Designing an antibody Fv against a DUF4258 domain-containing protein

Our target was a DUF4258 domain-containing protein from Betaproteobacteria. The site was an arginine-rich surface formed by helices together with nearby strands and loops. The structures I describe were predicted, and every outcome came from computation rather than a measured affinity.

The target sequence was: MSSYKSLSDFEVLQDVRALVRRNRIRFTVHAEERMAERGFDRSQVRDCLSSGFFVERPSLPNRNGVVEYKFNMQAVIDGDTMQVVASLRPDENVVVITVIDSN

The starting Fv was: VH: QVQLQQSGPGLVKPSQTLSLTCGISGDSVSNSEGAWNWLRQSPSRGLEWLGRTLRESKWYNDYAVSMKSRITINPDTSRNQFSLQLNSVTPEDTAVYYCARDGQQSSGSSGDYFAVWGRGTLVTVSS VL: QSVLTQPPSASGTPGQRVTISCSGSSSNIMGSEVNWYQQVPGKPPKLLIYYNSGRPSGVSDRFSGSKSGTSASLAISGLQSEDEADYYCEADDDSDFSQVFGGGTKLTVL

Predicted starting complex, target first:
């Protein structure tokens, strides 16, 4: 048996929402730049992560690497469709990689 | 209305463990809409957040990085309370200790706030 | 040093307007909500302003809060003697996933 079993999409979603509630979110410089360009702030990104849905199935972890899921989550926030590209390290943190305006 | 009742000794010797308890009335420690915090206040360092415990899909603990190696916060659902244990105390741990409930952010909101506070417990660390 | 910077003191006369500043950084105030607490000597802090500008039930509309960039401000209009207290700002900090406070401002009402 490998030392790690992959999480289901629901388990990934649960962990993302728990980390967002615990405010364990970090933003890359790239994400901050895209947010400024598209007029989204961190609060709106948090809203998307809390209430959105996956538009791509979370990627499975590498057997030999750090356990890390990449995912895209989408929601309508303040009348705009927003897509957040992020990574999850289970029970550690979420890192927002970029934001896409899907309008 | 939620109320918090603190208890625990006010004097602790250096190198021992500081232990405090916070009882909850008007809410449940397992209520996923709240988080249960310990803070402290001293003249030299002011207000400091120490950590919290909260129920979501399971119990989670968040601790201040500076405290992580020495702190434990535990819920007790049967007594509807939560505790603080701070190991290996020194005189620099002398402070008034507070328990507090933060409000849950609504879905999509950021930030937390400490709406309900215990009365505080002065803990002196001295020989 | 506190993570958030506040002036150590402020003063005013009854009826005046006083502001108390809170200076932070991109890891805290900029991306987070700012809360304010009032502390009367011998008592625990009391929530005064939440989420930058919200007022809890029982807090006078003489108190208002605002945030811009990496800074926040608490304003007290119509200053009264009972406003003499210590005031603290507070925010989340995503550099270490902590909650951080200002050093406090002692308000004196002359």

I mark binder residues HC for the heavy chain or LC for the light chain, and unmarked residues belong to the target. Numbering runs sequentially along each chain, rather than following an antibody scheme.

In the starting model, the first two heavy-chain CDRs gathered around Arg21 and Arg22, while CDR-H3 reached Arg46 and Asp47. CDR-L3 lay against the stretch from Asn23 to Arg26 and also reached Arg42 and Asn93. A script chose the substitutions, and each trial was compared with the best design so far, which I call the parent sequence.

We began with HC Y60F in CDR-H2, where the tyrosine rested against Ala18 and Arg22. The modelled interface after this substitution was plausibly as stable as before. Phenylalanine met the same residues, suggesting that the ring did the work and the hydroxyl added little. The parent sequence kept its tyrosine.

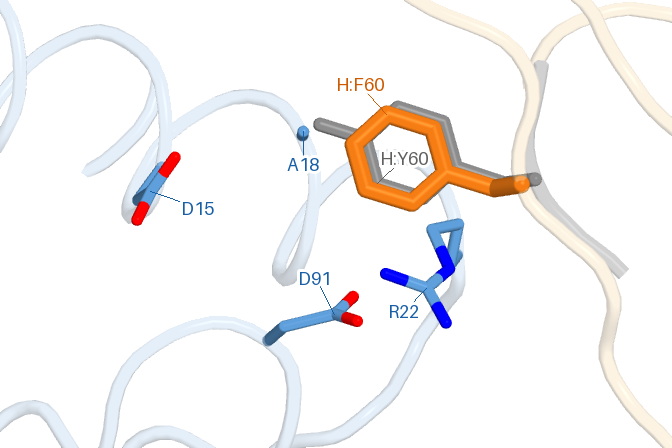
HC Y60F is shown with the old side chain in gray, the new one in orange, and target residues Asp15, Ala18, Arg22 and Asp91 in blue. Each close-up shows one of several predicted models, with close polar atoms joined by dashes; the text follows the consensus of the predictions, so the two can differ.

The second trial combined LC S26D in CDR-L1 with LC F97Q in CDR-L3. The serine only grazed Arg42, while the phenylalanine packed against Arg24, Ile25, Arg26 and Asn93. Set against the parent sequence, the variant was predicted to bind far less well. It had no reliable pose from which to read new contacts. Losing the ring was the more obvious suspect, but this trial could not separate the substitutions, and both were dropped.

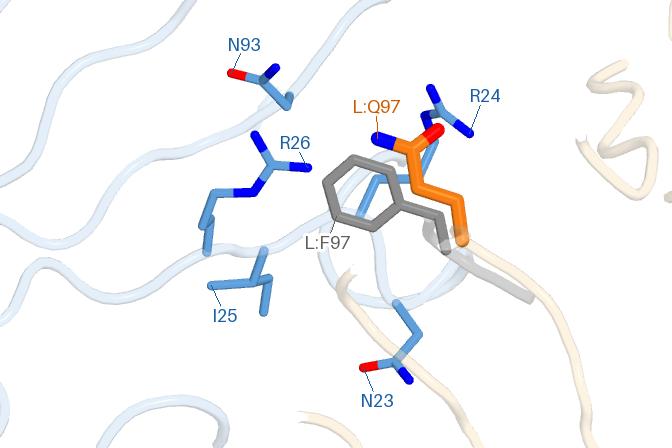
LC F97Q is shown near Asn23, Arg24, Ile25, Arg26 and Asn93, with the variant superimposed on the earlier design's pose.

Next came HC S107R in CDR-H3, at a serine that had no consistent contact with the target. The predicted effect was stronger binding. The arginine lay against Asp47 and formed a salt bridge with it. Although the site was mostly basic, a long, positive side chain could apparently reach this acidic spot, as serine could not. This variant became the parent sequence.

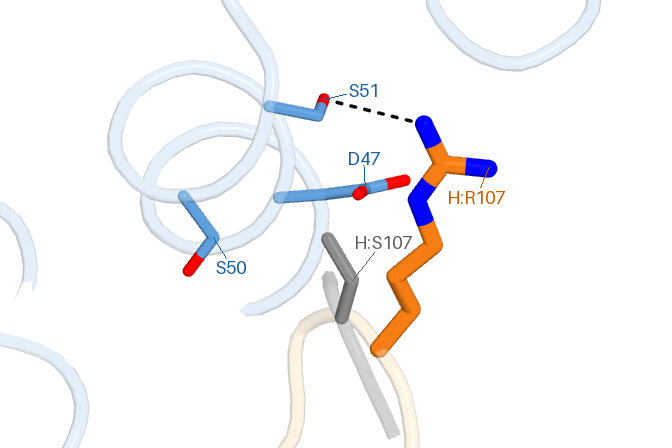
HC S107R is shown with target residues Asp47, Ser50 and Ser51.

The fourth trial, HC R107G, replaced that same arginine, the partner of Asp47. The variant's engagement with the target was predicted to fade. Glycine made no lasting contact, and nearby HC Gln105, HC Gly108 and HC Ser110 lost their contacts with Arg21, Ser43 and Arg46, respectively. New packing on Arg22 by HC Arg52 and HC Asp62 apparently did not compensate. The salt bridge may therefore have helped steady the whole loop, and the arginine stayed.

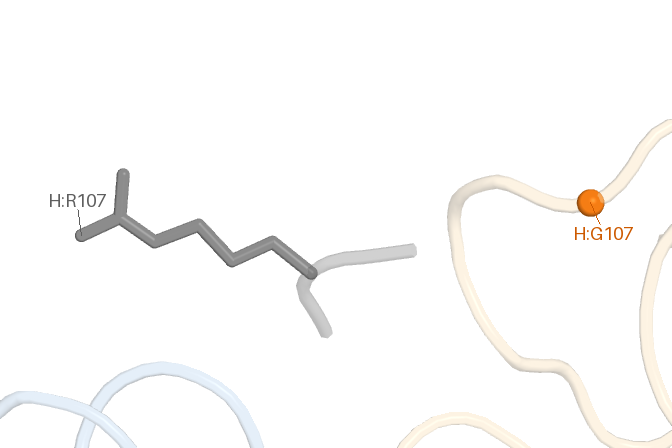
HC R107G is shown with the old binder superimposed on the new pose and no target residue near enough to draw.

We then came to LC S95K in CDR-L3, where the serine's backbone hydrogen-bonded to Arg26. The computed interface was plausibly about as stable as that of the parent sequence. Lysine kept the same bond, as one might expect of a contact made through the main chain. The substitution was not adopted in this trial.

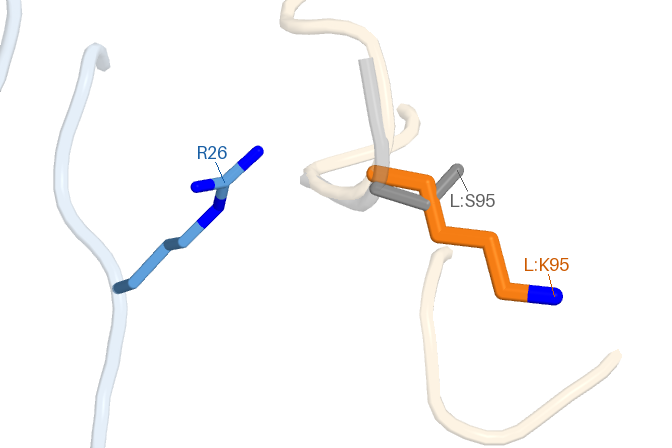
LC S95K is shown beside target residue Arg26.

The sixth trial paired HC L54G in CDR-H2 with LC G31E in CDR-L1. The leucine packed against Arg21 and Arg22, and the glycine brushed Arg42 and Arg46. Compared with the parent sequence, predicted binding was far inferior, and the variant could not be placed with confidence. Removing the leucine may have left the arginines' hydrocarbon stems uncovered, or glutamate may have fitted poorly where glycine had been. Neither substitution was tested alone, and neither was kept.

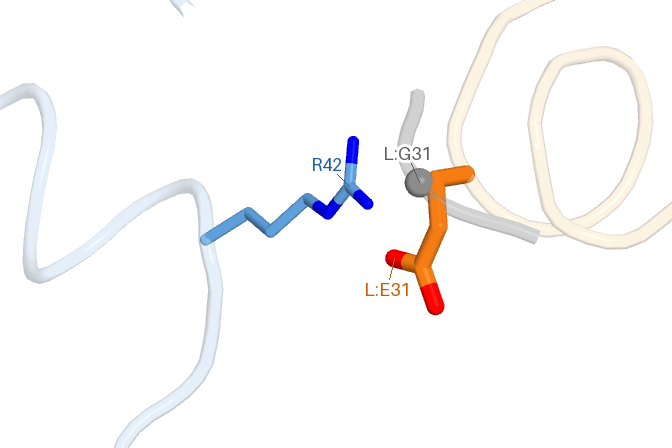
LC G31E is shown with target residue Arg42.

The seventh trial was HC N61P in CDR-H2, where the asparagine made only glancing contact with Arg22. The expected effect was weaker binding. Proline touched Arg22 just as lightly, so the local contacts did not explain the result. Elsewhere, Arg21 gained a hydrogen bond from the backbone of HC Ser32 but lost its packing with HC Gln105 and a salt bridge with HC Asp112. Proline restricts the backbone and may have disturbed its surroundings. The asparagine was retained.

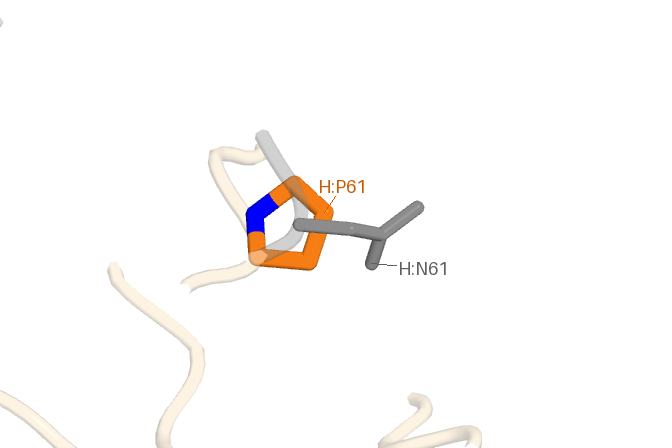
HC N61P is shown, with no target residue within drawing distance.

Back in CDR-H3, HC S110E changed a serine that leaned on Arg46 and hydrogen-bonded to Asn23 through its backbone. Engagement with the target likely remained steady, according to the prediction. Glutamate still packed on Arg46 and formed salt bridges with Arg42 and Arg46, but the bond to Asn23 was gone. That loss, or the cost of stripping water from charged groups, may have cancelled the gain. The parent sequence was unchanged.

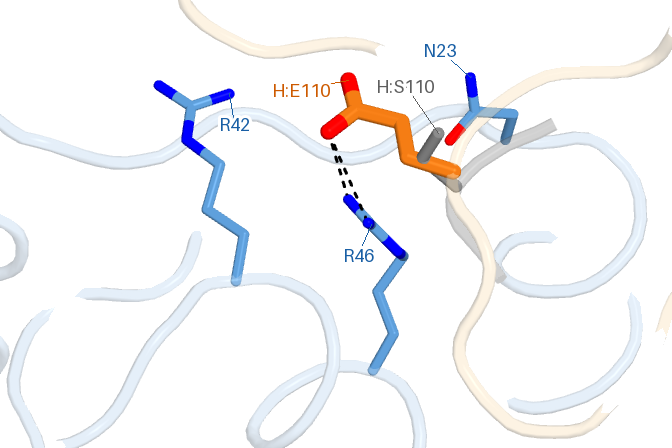
HC S110E is shown with target residues Asn23, Arg42 and Arg46.

The ninth trial made LC F97Q on its own, replacing the ring that lay against Arg24, Ile25, Arg26 and Asn93. The modelled interface was plausibly far less stable. Glutamine only skimmed Arg24, and the binder shifted on the target. LC Glu33 came to rest on Arg42, while HC Arg107 lost its salt bridge to Asp47 and HC Gln105 left Arg21. I inferred that the broad, nonpolar ring anchored the pose in a way that a flexible, polar side chain could not. Its loss could also have accounted for the second trial, and the phenylalanine stayed.

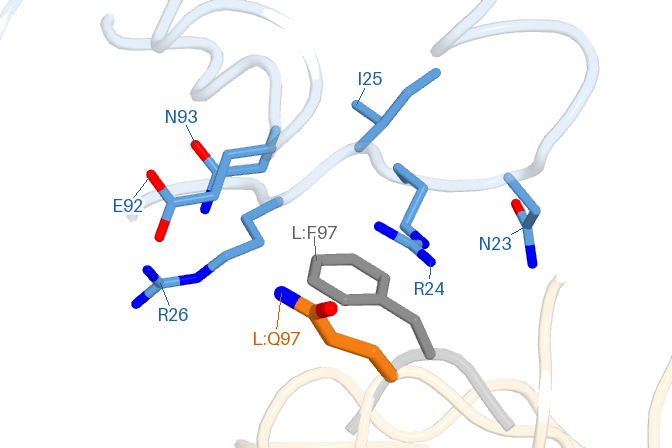
LC F97Q is shown among target residues Asn23, Arg24, Ile25, Arg26, Glu92 and Asn93.

The tenth trial, HC G108Y, altered a CDR-H3 glycine whose backbone hydrogen-bonded to Ser43. Against the parent sequence, predicted binding was inferior. Tyrosine made only faint contact with Ser43, Arg46 and Asp47. Meanwhile, HC Arg107 came away from Asp47, and HC Ser110 from Arg46. The loop probably needed glycine's small size or flexibility to lie close to this helix, so the substitution was set aside.

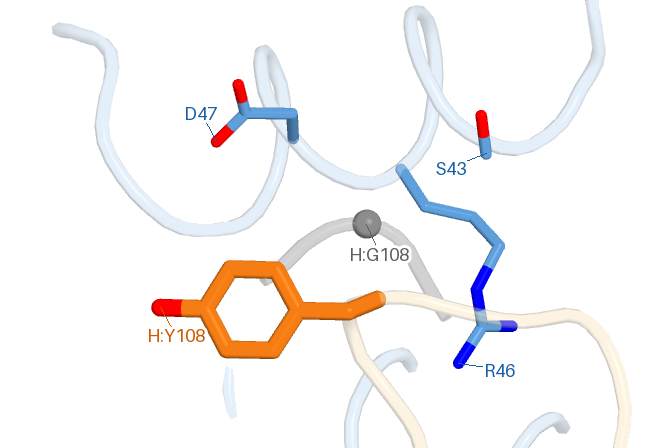
HC G108Y is shown with target residues Ser43, Arg46 and Asp47.

In CDR-H2, HC R52W replaced an arginine that hydrogen-bonded to the backbone of Arg22 while sitting close to the like charge of Arg21. The predicted effect was much weaker binding. No dependable pose emerged, so any explanation was tentative. The hydrogen bond may have been worth more than the repulsion cost, or the rigid indole may not have fitted. The arginine remained.

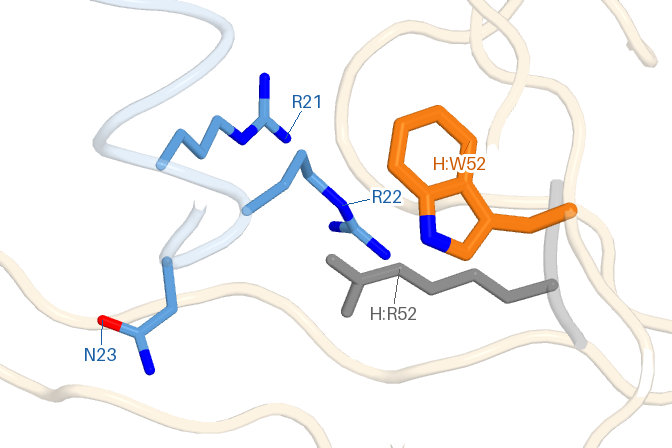
HC R52W is shown with target residues Arg21, Arg22 and Asn23.

The twelfth trial was LC D92W in CDR-L3, where the aspartate hydrogen-bonded to Asn23. The variant's engagement with the target was predicted to intensify. Tryptophan packed against Asn23 and hydrogen-bonded to its backbone. An indole offers both a broad face and a hydrogen-bond donor, which probably suited this loop. HC Arg52 also no longer sat close to Arg21, although HC Leu54 lost its packing on Arg21 and HC Ser110 its packing on Arg46. This variant became the parent sequence.

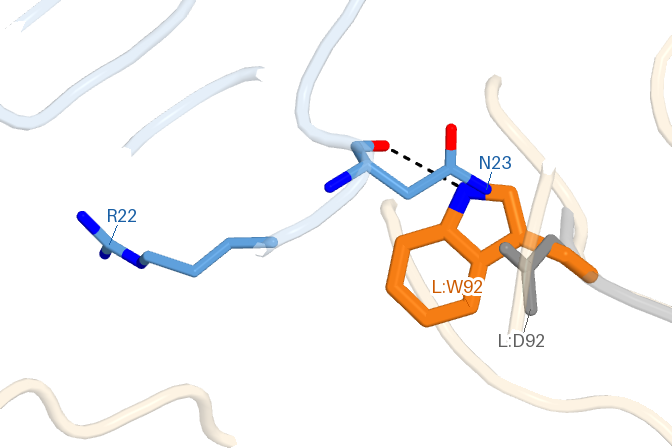
LC D92W is shown with target residues Arg22 and Asn23.

The thirteenth trial combined HC S57F in CDR-H2 with LC S95K. The heavy-chain serine only just reached Gln14, and the light-chain serine bonded to Arg26 through its backbone. The modelled interface after these substitutions was plausibly more stable. Phenylalanine packed against Gln14 and Arg17, lysine preserved the bond to Arg26, and HC Leu54 regained Arg21. The added packing was an attractive explanation, since the lysine had made little difference in an earlier parent sequence. However, the phenylalanine was never tested alone, so the gain belonged to the pair, and both were carried forward.

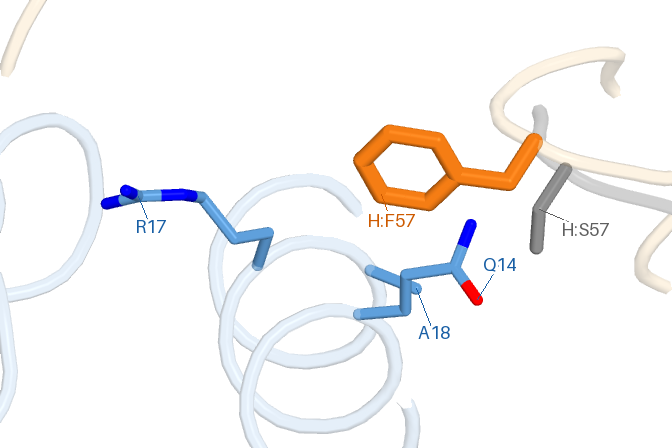
HC S57F is shown with target residues Gln14, Arg17 and Ala18.

Then came HC D112G in CDR-H3, at an aspartate that by now had no persistent contact with the target. In predicted binding, the variant was hard to distinguish from the parent sequence. Glycine made no regular contact either, while HC Glu56 gained a salt bridge with Arg21. The aspartate seemed dispensable in this setting, but with no clear gain it was left in place.

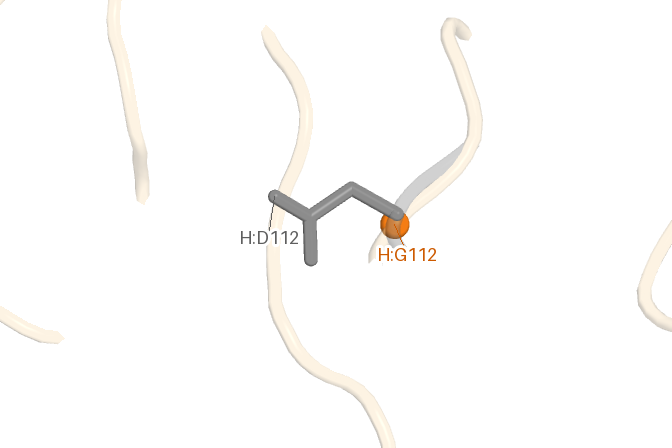
HC D112G is shown, with no target residue close enough to appear.

In CDR-H1, HC G34V changed a glycine whose backbone hydrogen-bonded to Arg21. Binding was expected to become neither stronger nor weaker. Valine kept the bond and added no new contact, suggesting that there was room for a small side chain but little for it to do. The parent sequence stood.

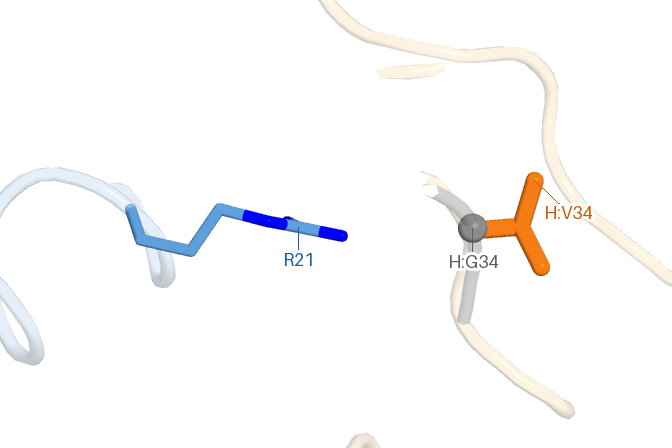
HC G34V is shown beside target residue Arg21.

The best design was therefore the one from the thirteenth trial, carrying HC S57F, HC S107R, LC D92W and LC S95K. Its interface was modelled with confidence, and its predicted binding was far better than that of the starting Fv.

Its sequence was: VH: QVQLQQSGPGLVKPSQTLSLTCGISGDSVSNSEGAWNWLRQSPSRGLEWLGRTLREFKWYNDYAVSMKSRITINPDTSRNQFSLQLNSVTPEDTAVYYCARDGQQSRGSSGDYFAVWGRGTLVTVSS VL: QSVLTQPPSASGTPGQRVTISCSGSSSNIMGSEVNWYQQVPGKPPKLLIYYNSGRPSGVSDRFSGSKSGTSASLAISGLQSEDEADYYCEAWDDKDFSQVFGGGTKLTVL

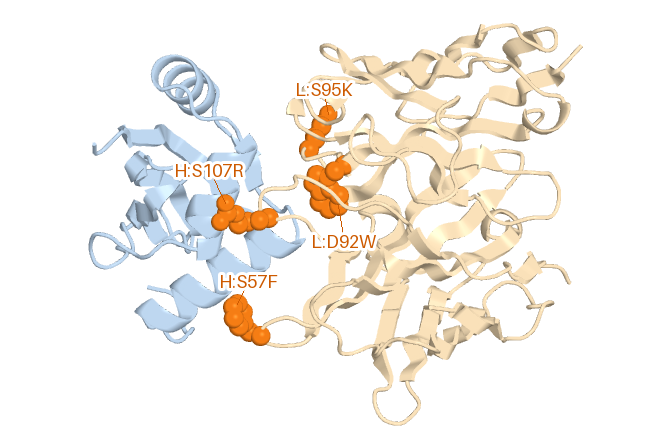
The whole final complex is shown with the target in pale blue, the binder in pale orange, and the side chains that differ from the start as orange spheres.

So what did this target want from a binder? The predictions favored an aromatic anchor at LC Phe97 against the stretch from Arg24 to Arg26, a tryptophan at LC 92 against Asn23, and an arginine at HC 107 paired with Asp47, with glycine beside it at HC 108. Around Arg21 and Arg22, they favored keeping HC Arg52 for its hydrogen bond and, less certainly, HC Leu54 for its packing. Either tyrosine or phenylalanine served at HC 60. HC Phe57 extended the interface to Gln14 and Arg17, though its support came only in company with LC Lys95. The salt bridges from HC Asp62 and LC Asp94 were present in both the starting and final models, but were never tested.

The backbone contacts at HC 34 and LC 95 tolerated the side chains tried, and an extra acid at HC 110 brought no predicted gain despite all the target's arginines. The changes to avoid were glutamine in place of the LC Phe97 ring, glycine at HC 107, bulky rings at HC 52 or HC 108, and proline at HC 61. Overall, the predictions favored aromatic packing where there was room for it, and a positive charge placed to reach Asp47.